Researcher: The target is a bacterial 4-vinyl reductase 4VR domain-containing protein: MISCTEFIPVYSELFIFLEQQGGKTAVIRFWEHLSDSFLTNLRDLVARKGLAGCYEYWSHTLSDEAADFKMSLDEDSHVFTIEMRRCPSKGRLLEEKSSKIYPDYCLHCDILYRRVLEPLGYEYHIDLSNSGDARCKLVVSEISIKSKAMYNQQE

The starting nanobody, numbered sequentially, is: QVQLQESGGGVVGPGGSLRLACAFSGRTGRILQLAWFRQTPGEERDFVAAIRYYTGRISYGDFVEGRFTITRDNAKNTVNLQMNFLKPEDTADYYCAALIWYGGVPAQIYWGQGTQVTVSS

Here is the predicted structure of the unmutated complex.
């Protein structure tokens, strides 16, 4: 029986296997499938509550993990931020001596959450430049029809 | 794709009121935001008001100063702008806009044809 703590290395091995079978396209299609099938709670919360839905979702999910993170919601600027100082997923992989790490492992966090948030009217950005240290930063901001119209006029 | 049609423009004296309506029809996609903009000749479009489709959150341009109210009627597929205490500087073409996601591409803004509001003494 694979324990819950063993699923993270298995998750990385699955990405490696999928790329071997069907290239990066196969991996991306799998991440899109996971987004559609496993992130319905995030989708529902954000649709009902906007960025406060992001805060509620990640407050719940990250509080159950041994994660080192800082999370904020600025309601005046309509920006939600997570600064991940120790990711429980990538950090687990870096601790495992016998595990292979899929080179683009952290990219699934871009595909999964972007796929939920953009159709609801939010911009999603994740900085993975420090992912080798199990660190990342994600920012979710509300698309403003005012700002978008102003940008289009200046082009 | 969506089609937007404004109505309710006209001529009114200073301090008067008008109610603009915008009907949207056709294949609407996923409507994210509904808005009103205005434009005078030779100038860029100016933001008047917006309402978020799912959350209902509203924002107004600074010049509105509590005089205008945006509302949405889901049963009639309309967005409305109640304009009170109109001033000559409110004279403009008023445009309905919708931010819509059709899937596969980033959300885009779709515009109506505009309706003229003239405030004259």
């Amino acid at each position: 029986m694979i324990s819950c703590t063993e699923f993270i290395p298995v998750y990385s091995e699955l990405f490696i296997f999928l790329e071997q079978q069907g290239g990066k396209t196969a991996v991306i299609r799998f991440w899109e499938h996971l987004s559609d099938s496993f992130l319905t709670n995030l989708r529902d919360l954000v649709a009902r509550k906007g960025l406060a839905g992001c805060y509620e979702y990640w407050s719940h999910t990250l509080s159950d993990e041994a994660a080192d993170f800082k999370m904020s919601l600025d309601e005046d600027s309509h920006v939600f931020t997570i600064e991940m100082r120790r990711c429980p997923s990538k950090g687990r992989l870096l601790e495992e001596k016998s595990s292979k790490i899929y080179p683009d492992y952290c990219l699934h966090c871009d595909i999964l959450y972007r796929r939920v948030l953009e159709p609801l009217g939010y911009e999603y950005h994740i900085d993975l430049s420090n992912s080798g240290d199990a660190r990342c930063k994600l920012v979710v901001s509300e698309i403003s029809i005012k700002s978008k119209a102003m940008y289009n006029q200046q082009e | 794709q969506v089609q937007l049609q404004e109505s309710g423009g006209g001529v009114v004296g200073p301090g008067g009121s008008l109610r603009l309506a915008c009907a949207f029809s056709g294949r609407t996609g996923r409507i994210l935001q509904l808005a009103w903009f205005r434009q005078t000749p030779g100038e860029e479009r100016d933001f008047v008001a917006a309402i978020r489709y799912y959350t209902g959150r509203i924002s107004y341009g600074d010049f509105v100063e509590g005089r205008f109210t945006i509302t949405r009627d889901n049963a009639k597929n309309t967005v409305n702008l109640q304009m009170n205490f109109l001033k000559p500087e409110d004279t403009a073409d008023y445009y309905c806009a919708a931010l819509i996601w059709y899937g596969g591409v980033p959300a885009q803004i779709y515009w109506g044809q505009g309706t003229q509001v003239t405030v004259s003494s």

Modeller: All structures and binding outcomes here are computed predictions, not measurements.

Researcher: What happens with A35V in the binder's CDR1, plus R52K and R57Y in CDR2?

Modeller: The variant is predicted to bind much more weakly. In the parent, A35 rests on target I145 and both arginines form salt bridges with target E142. The variant has no reliable pose, so the cause is unclear.

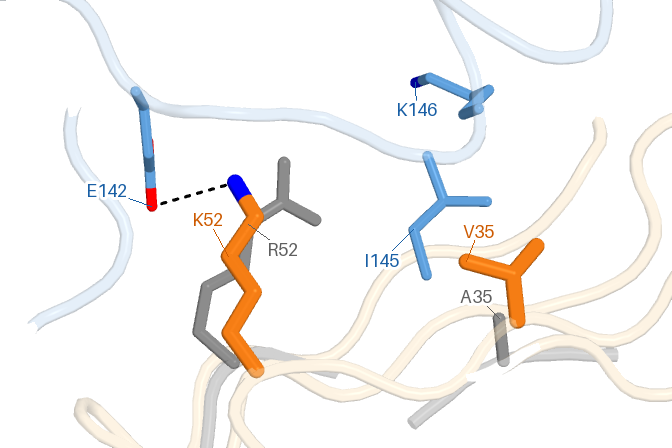
R52K and A35V near target E142, I145 and K146, with old side chains gray, new ones orange and target residues blue. Dashes in these pictures mark polar contacts in a single prediction; a bond that most other predictions lack is treated as absent in the text.

Researcher: And R57H alone?

Modeller: Predicted binding is weaker. Arginine hydrogen-bonds to target H78 and pairs with E142, whereas histidine only lies against H78. Shorter and mostly uncharged, it is probably a poor partner for the glutamate.

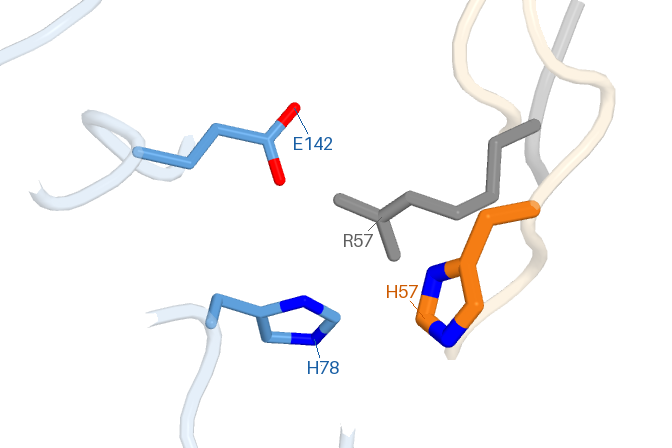
R57H with target H78 and E142.

Researcher: How about R30L in CDR1, with R52Y and Y54F in CDR2?

Modeller: Together they are predicted to bind far more weakly. Position 30 stays peripheral, and F54 gains packing on target A47 and R48. Y52 still touches target E142 but cannot form the salt bridge, a plausible cost that this trial doesn't isolate.

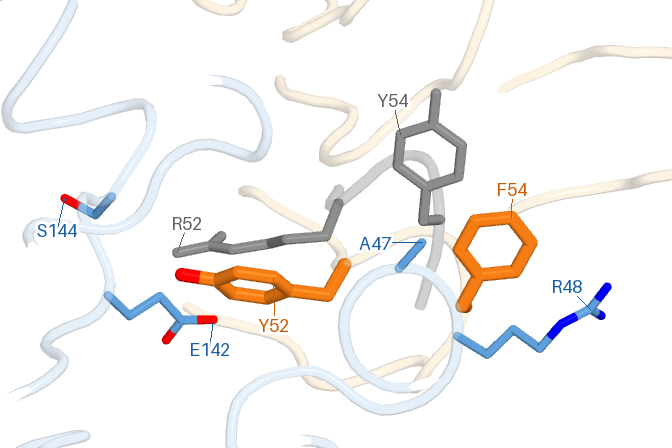
Y54F and R52Y with target A47, R48, E142 and S144.

Researcher: What about Y54E, with Q108D and I109Q in CDR3?

Modeller: Much weaker binding is predicted. Position 54 still only grazes target A47, and D108 loses a faint contact with target K148. Isoleucine 109 covers target I145, K148 and A149; glutamine keeps only I145, adding a hydrogen bond to the K146 backbone. Binder A107 also loses its backbone hydrogen bond to K148. This helix may prefer a nonpolar partner.

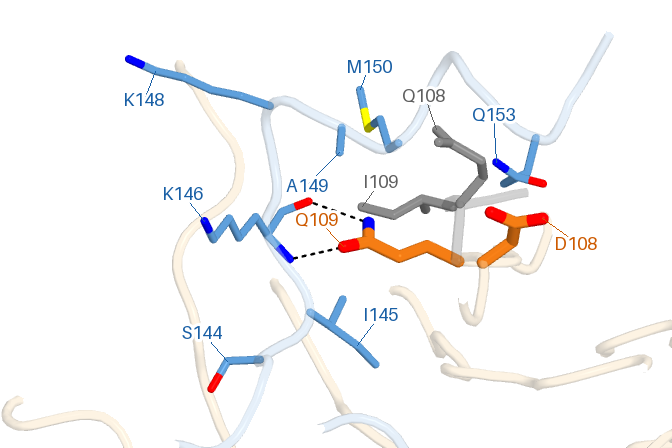
I109Q and Q108D with target I145, K146, K148 and A149.

Researcher: What do I100V, W101Y and G103R do in CDR3?

Modeller: This variant is predicted to bind more tightly and becomes the parent. Position 100 makes no lasting contact either way, and tyrosine takes over tryptophan's packing on target P119. R103 comes near target R115, where like charges would normally repel. The contacts don't explain the gain.

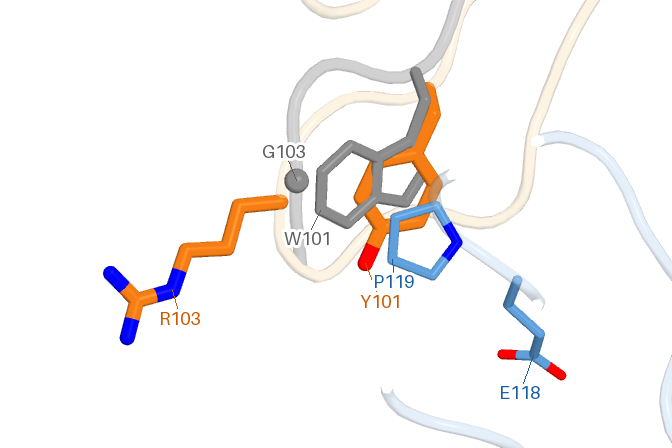
W101Y and G103R with target E118 and P119.

Researcher: And Y102R, in the same loop?

Modeller: The prediction is tighter binding, so it is carried forward. Neither side chain touches the target consistently, so any effect is presumably indirect.

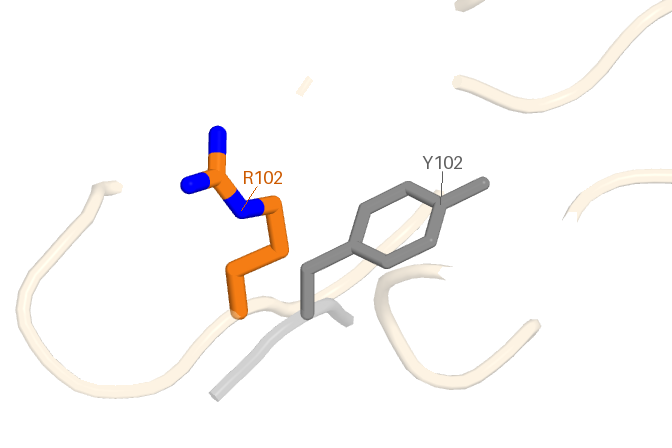
Y102R, with no target residue close enough to show.

Researcher: What follows from R57G in CDR2, with L99Y and I109V in CDR3?

Modeller: The design is predicted to bind much more weakly. Glycine gives up the packing on target H78 and the salt bridge to E142. Y99 touches target I143, I145 and K148 as leucine does, but the smaller V109 keeps K148 while losing I145 and A149. Both charge pairing and nonpolar packing suffer, and either could matter.

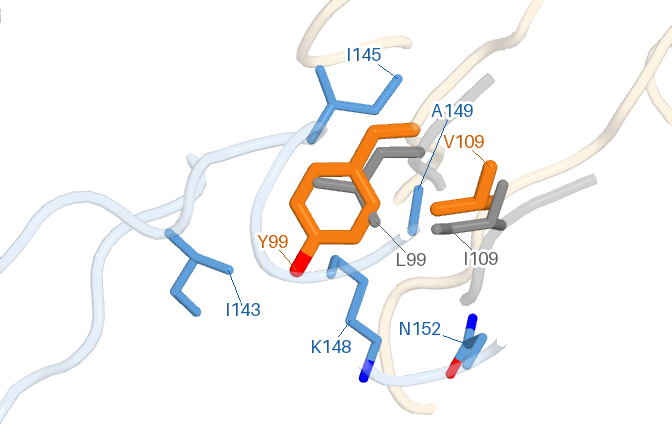
I109V and L99Y with target I143, I145, K148 and A149.

Researcher: How does Y101L fare by itself?

Modeller: Predicted binding becomes far weaker. The parent's tyrosine lies against target E118 and P119, while leucine reaches only P119. Binder R103 also leaves the vicinity of target R115. A broad aromatic ring probably covers this patch better than a branched chain.

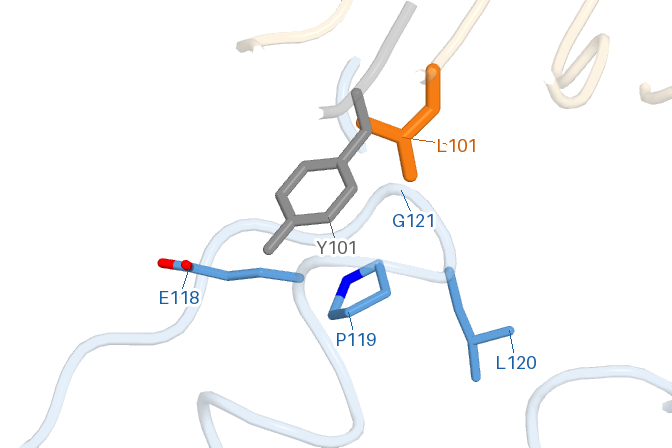
Y101L with target E118, P119, L120 and G121.

Researcher: Take L32I, T55R and L99G, one in each CDR.

Modeller: That combination is predicted to bind much more weakly. Position 32 shifts from target L120 and G121 to G121 and I143, and R55 turns a glancing contact into a hydrogen bond with the target K49 backbone. Glycine removes leucine's packing on target I143, I145 and K148, and binder F37 loses I145 too. Hollowing out this nonpolar cluster is a likely cost.

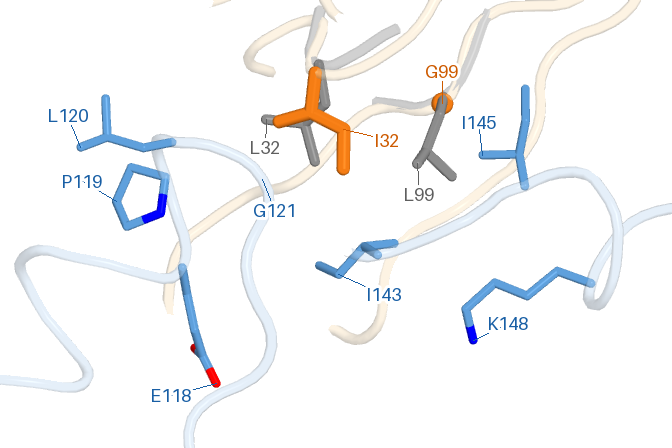
L32I and L99G with target L120, G121, I143, I145 and K148.

Researcher: What about L32Y and Q33S in CDR1, with A107S in CDR3?

Modeller: Far weaker binding is expected. In the parent, L32 sits on target L120 and G121, Q33 hydrogen-bonds to the target backbone at I143 and I145, and A107's backbone bonds to target K148. No dependable pose emerges for the variant, so I can't say which mutation matters.

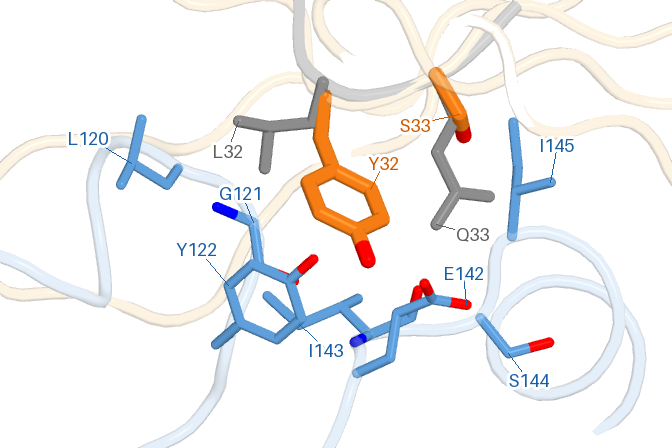
L32Y and Q33S laid onto the parent's pose, with target L120, G121, I143 and I145.

Researcher: And L99F alone?

Modeller: It is predicted to bind much more weakly. Phenylalanine touches the same target residues, I143, I145 and K148, but binder A107 loses its hydrogen bond to K148. The rigid ring may fit poorly and displace the neighboring loop, so being hydrophobic seems insufficient here.

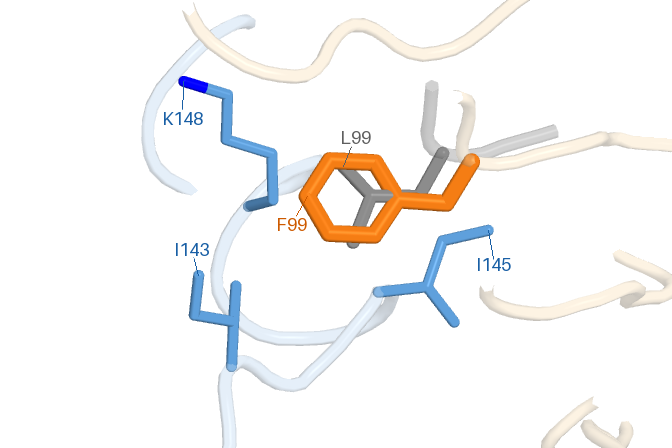
L99F with target I143, I145 and K148.

Researcher: What do R30S, L32I and Q33E do to CDR1?

Modeller: The trio is predicted to bind more tightly, giving a new parent. Position 30 eases off target P119, and I32 keeps G121 without L120. E33 retains the packing and backbone hydrogen bond at target I145 but drops the bond to I143. These thinner contacts don't account for the improvement, and no single mutation can take credit.

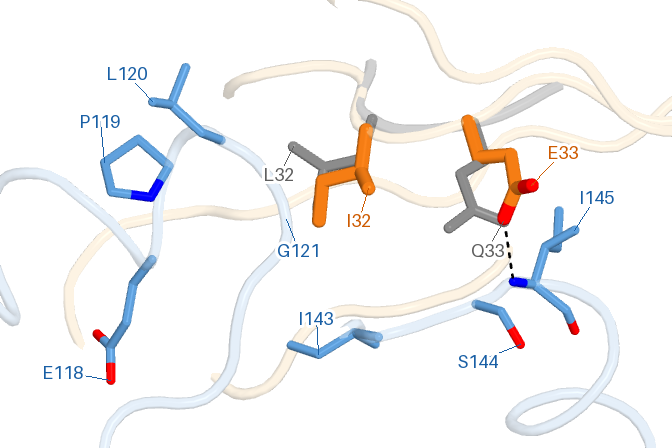
Q33E and L32I with target L120, G121, I143 and I145.

Researcher: How about S30N, Y54F and I109V, across the CDRs?

Modeller: Predicted binding is about unchanged, and the parent stays. N30 loses a marginal contact with target P119. F54 lies on target A47 and L120 just as tyrosine does, suggesting the hydroxyl is dispensable. V109 loses target A149 but this time holds both I145 and K148.

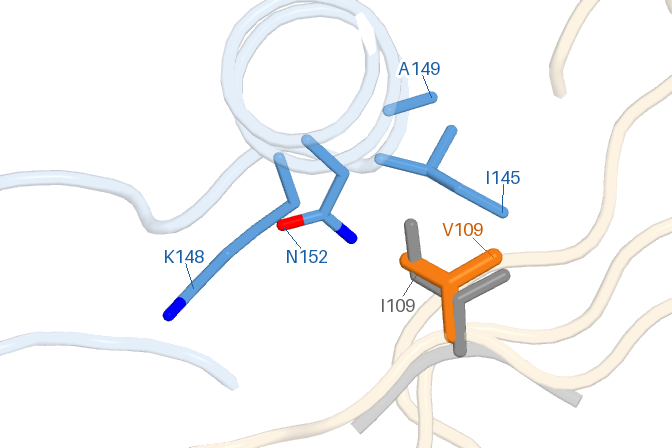
I109V with target I145, K148, A149 and N152.

Researcher: And E33Q, with A97V and A98K at the base of CDR3?

Modeller: These are predicted to bind more weakly. Q33 keeps glutamate's contacts with target I145, and K98, like alanine, only brushes it. V97 now presses on I145, while binder F37 and I109 lose it. Extra bulk may push established partners aside, though the charge changes could also contribute.

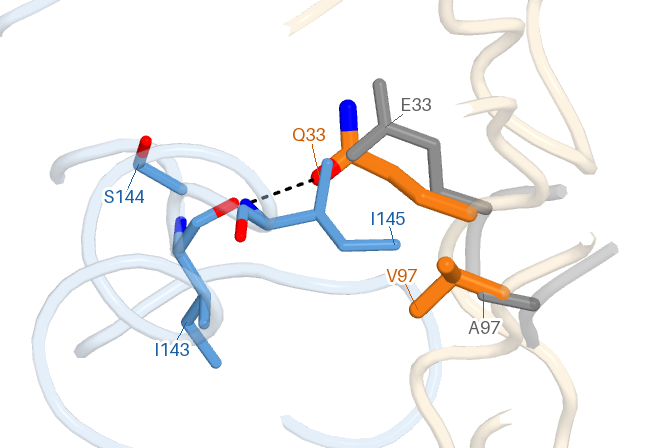
E33Q and A97V with target I143, S144 and I145.

Researcher: What happens with R52F and R57K in CDR2, plus L99R in CDR3?

Modeller: The model predicts much weaker binding. K57 preserves the salt bridge to target E142. F52 lies against E142 and S144 but forfeits arginine's salt bridge and its hydrogen bonds to the target G121 and I143 backbone. R99 trades packing on target I143 and I145 for a hydrogen bond to the I143 backbone and contact with M150. Positions 52 and 99 are the likelier causes, since each changes chemical character.

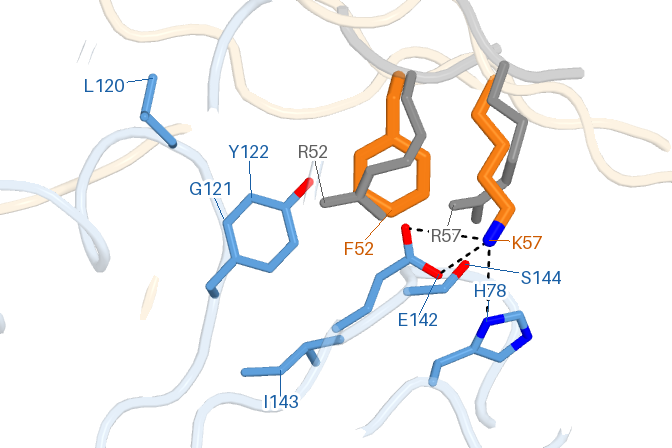
R52F and R57K with target H78, G121, E142, I143 and S144.

Researcher: What does Y54V do alone?

Modeller: It is predicted to bind more weakly. Tyrosine spans target A47 and L120, whereas valine touches only A47, probably because it is too short to bridge them.

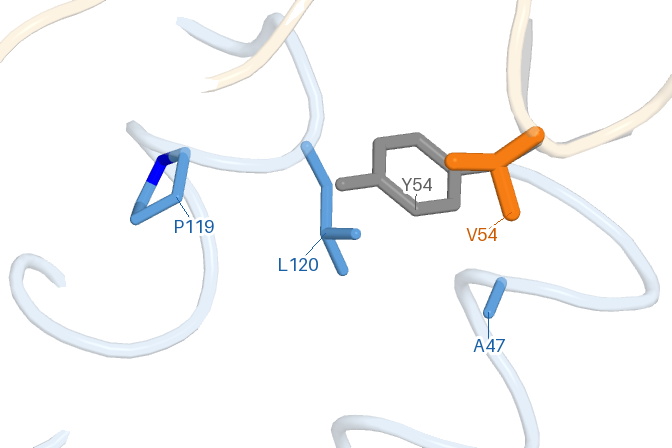
Y54V with target A47, P119 and L120.

Researcher: And I32Q, R52G and Y101L, one per CDR?

Modeller: Predicted binding is far weaker, and the pose shifts. Q32 leaves target G121, and G52 loses all of arginine's contacts. L101 moves onto G121, abandoning tyrosine's hydrogen bond to target E118 and its packing on E118 and P119. Several anchors go at once, which may explain the shift.

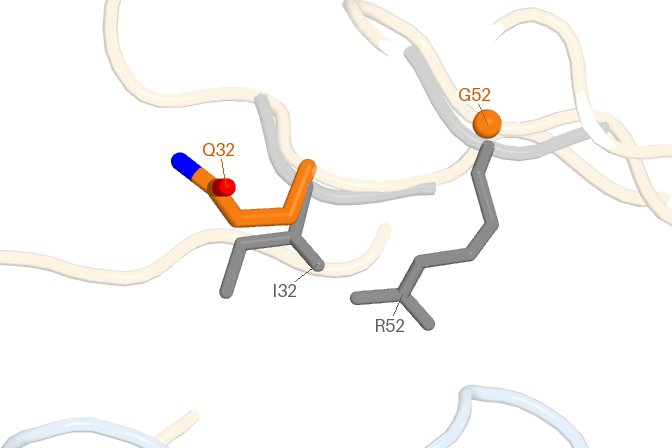
R52G and I32Q, with the old binder laid onto the new pose and no target residue close enough to show.

Researcher: What about A50S and Y54F in CDR2, with Y101W in CDR3?

Modeller: The variant is predicted to bind about as tightly as the parent, which is retained. Position 50 skims target I145 either way, and F54 preserves the A47 and L120 contacts. W101 loses the hydrogen bond to target E118 but still covers E118 and P119, suggesting the ring matters more than that bond.

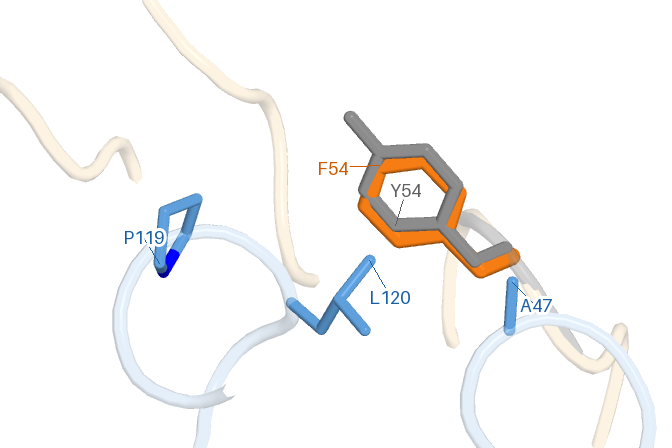
Y54F with target A47, P119 and L120.

Researcher: Which design is best overall?

Modeller: The one carrying R30S, L32I, Q33E, I100V, W101Y, Y102R and G103R. It has a confidently modelled interface and is predicted to bind much more tightly than the start: QVQLQESGGGVVGPGGSLRLACAFSGRTGSIIELAWFRQTPGEERDFVAAIRYYTGRISYGDFVEGRFTITRDNAKNTVNLQMNFLKPEDTADYYCAALVYRRGVPAQIYWGQGTQVTVSS

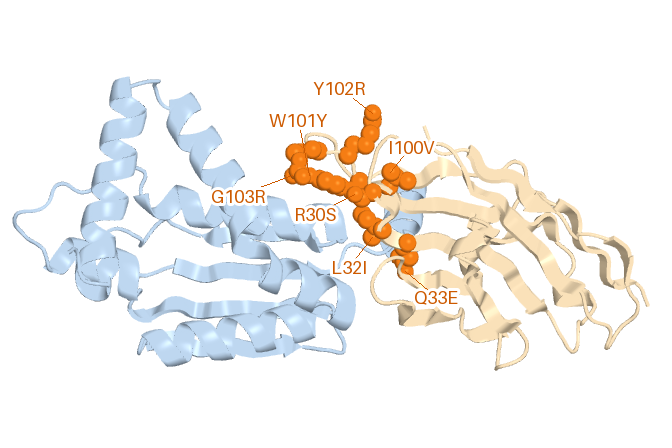
The final complex, with the target pale blue, the binder pale orange and side chains that differ from the start as orange spheres.

Researcher: What does this target want from a binder?

Modeller: The predictions favor a closely fitted nonpolar surface around target I145, supplied by binder A35, F37, L99 and I109. Binder E33 hydrogen-bonds to the I145 backbone, and A107's backbone bonds to target K148. Target E142 suits long, positive side chains at binder 52 and 57, with R52 also bonding to the target backbone. Aromatic rings are favored at binder 54, across target A47 and L120, and at 101, over target E118 and P119. Arginine at 102 is favored for reasons the contacts don't reveal.

The clearest things to avoid are histidine at 57, phenylalanine at 99, valine at 54 and leucine at 101, each predicted to weaken binding on its own. Replacing R52 or crowding target I145 also looks unfavorable, though that evidence comes only from combined mutations.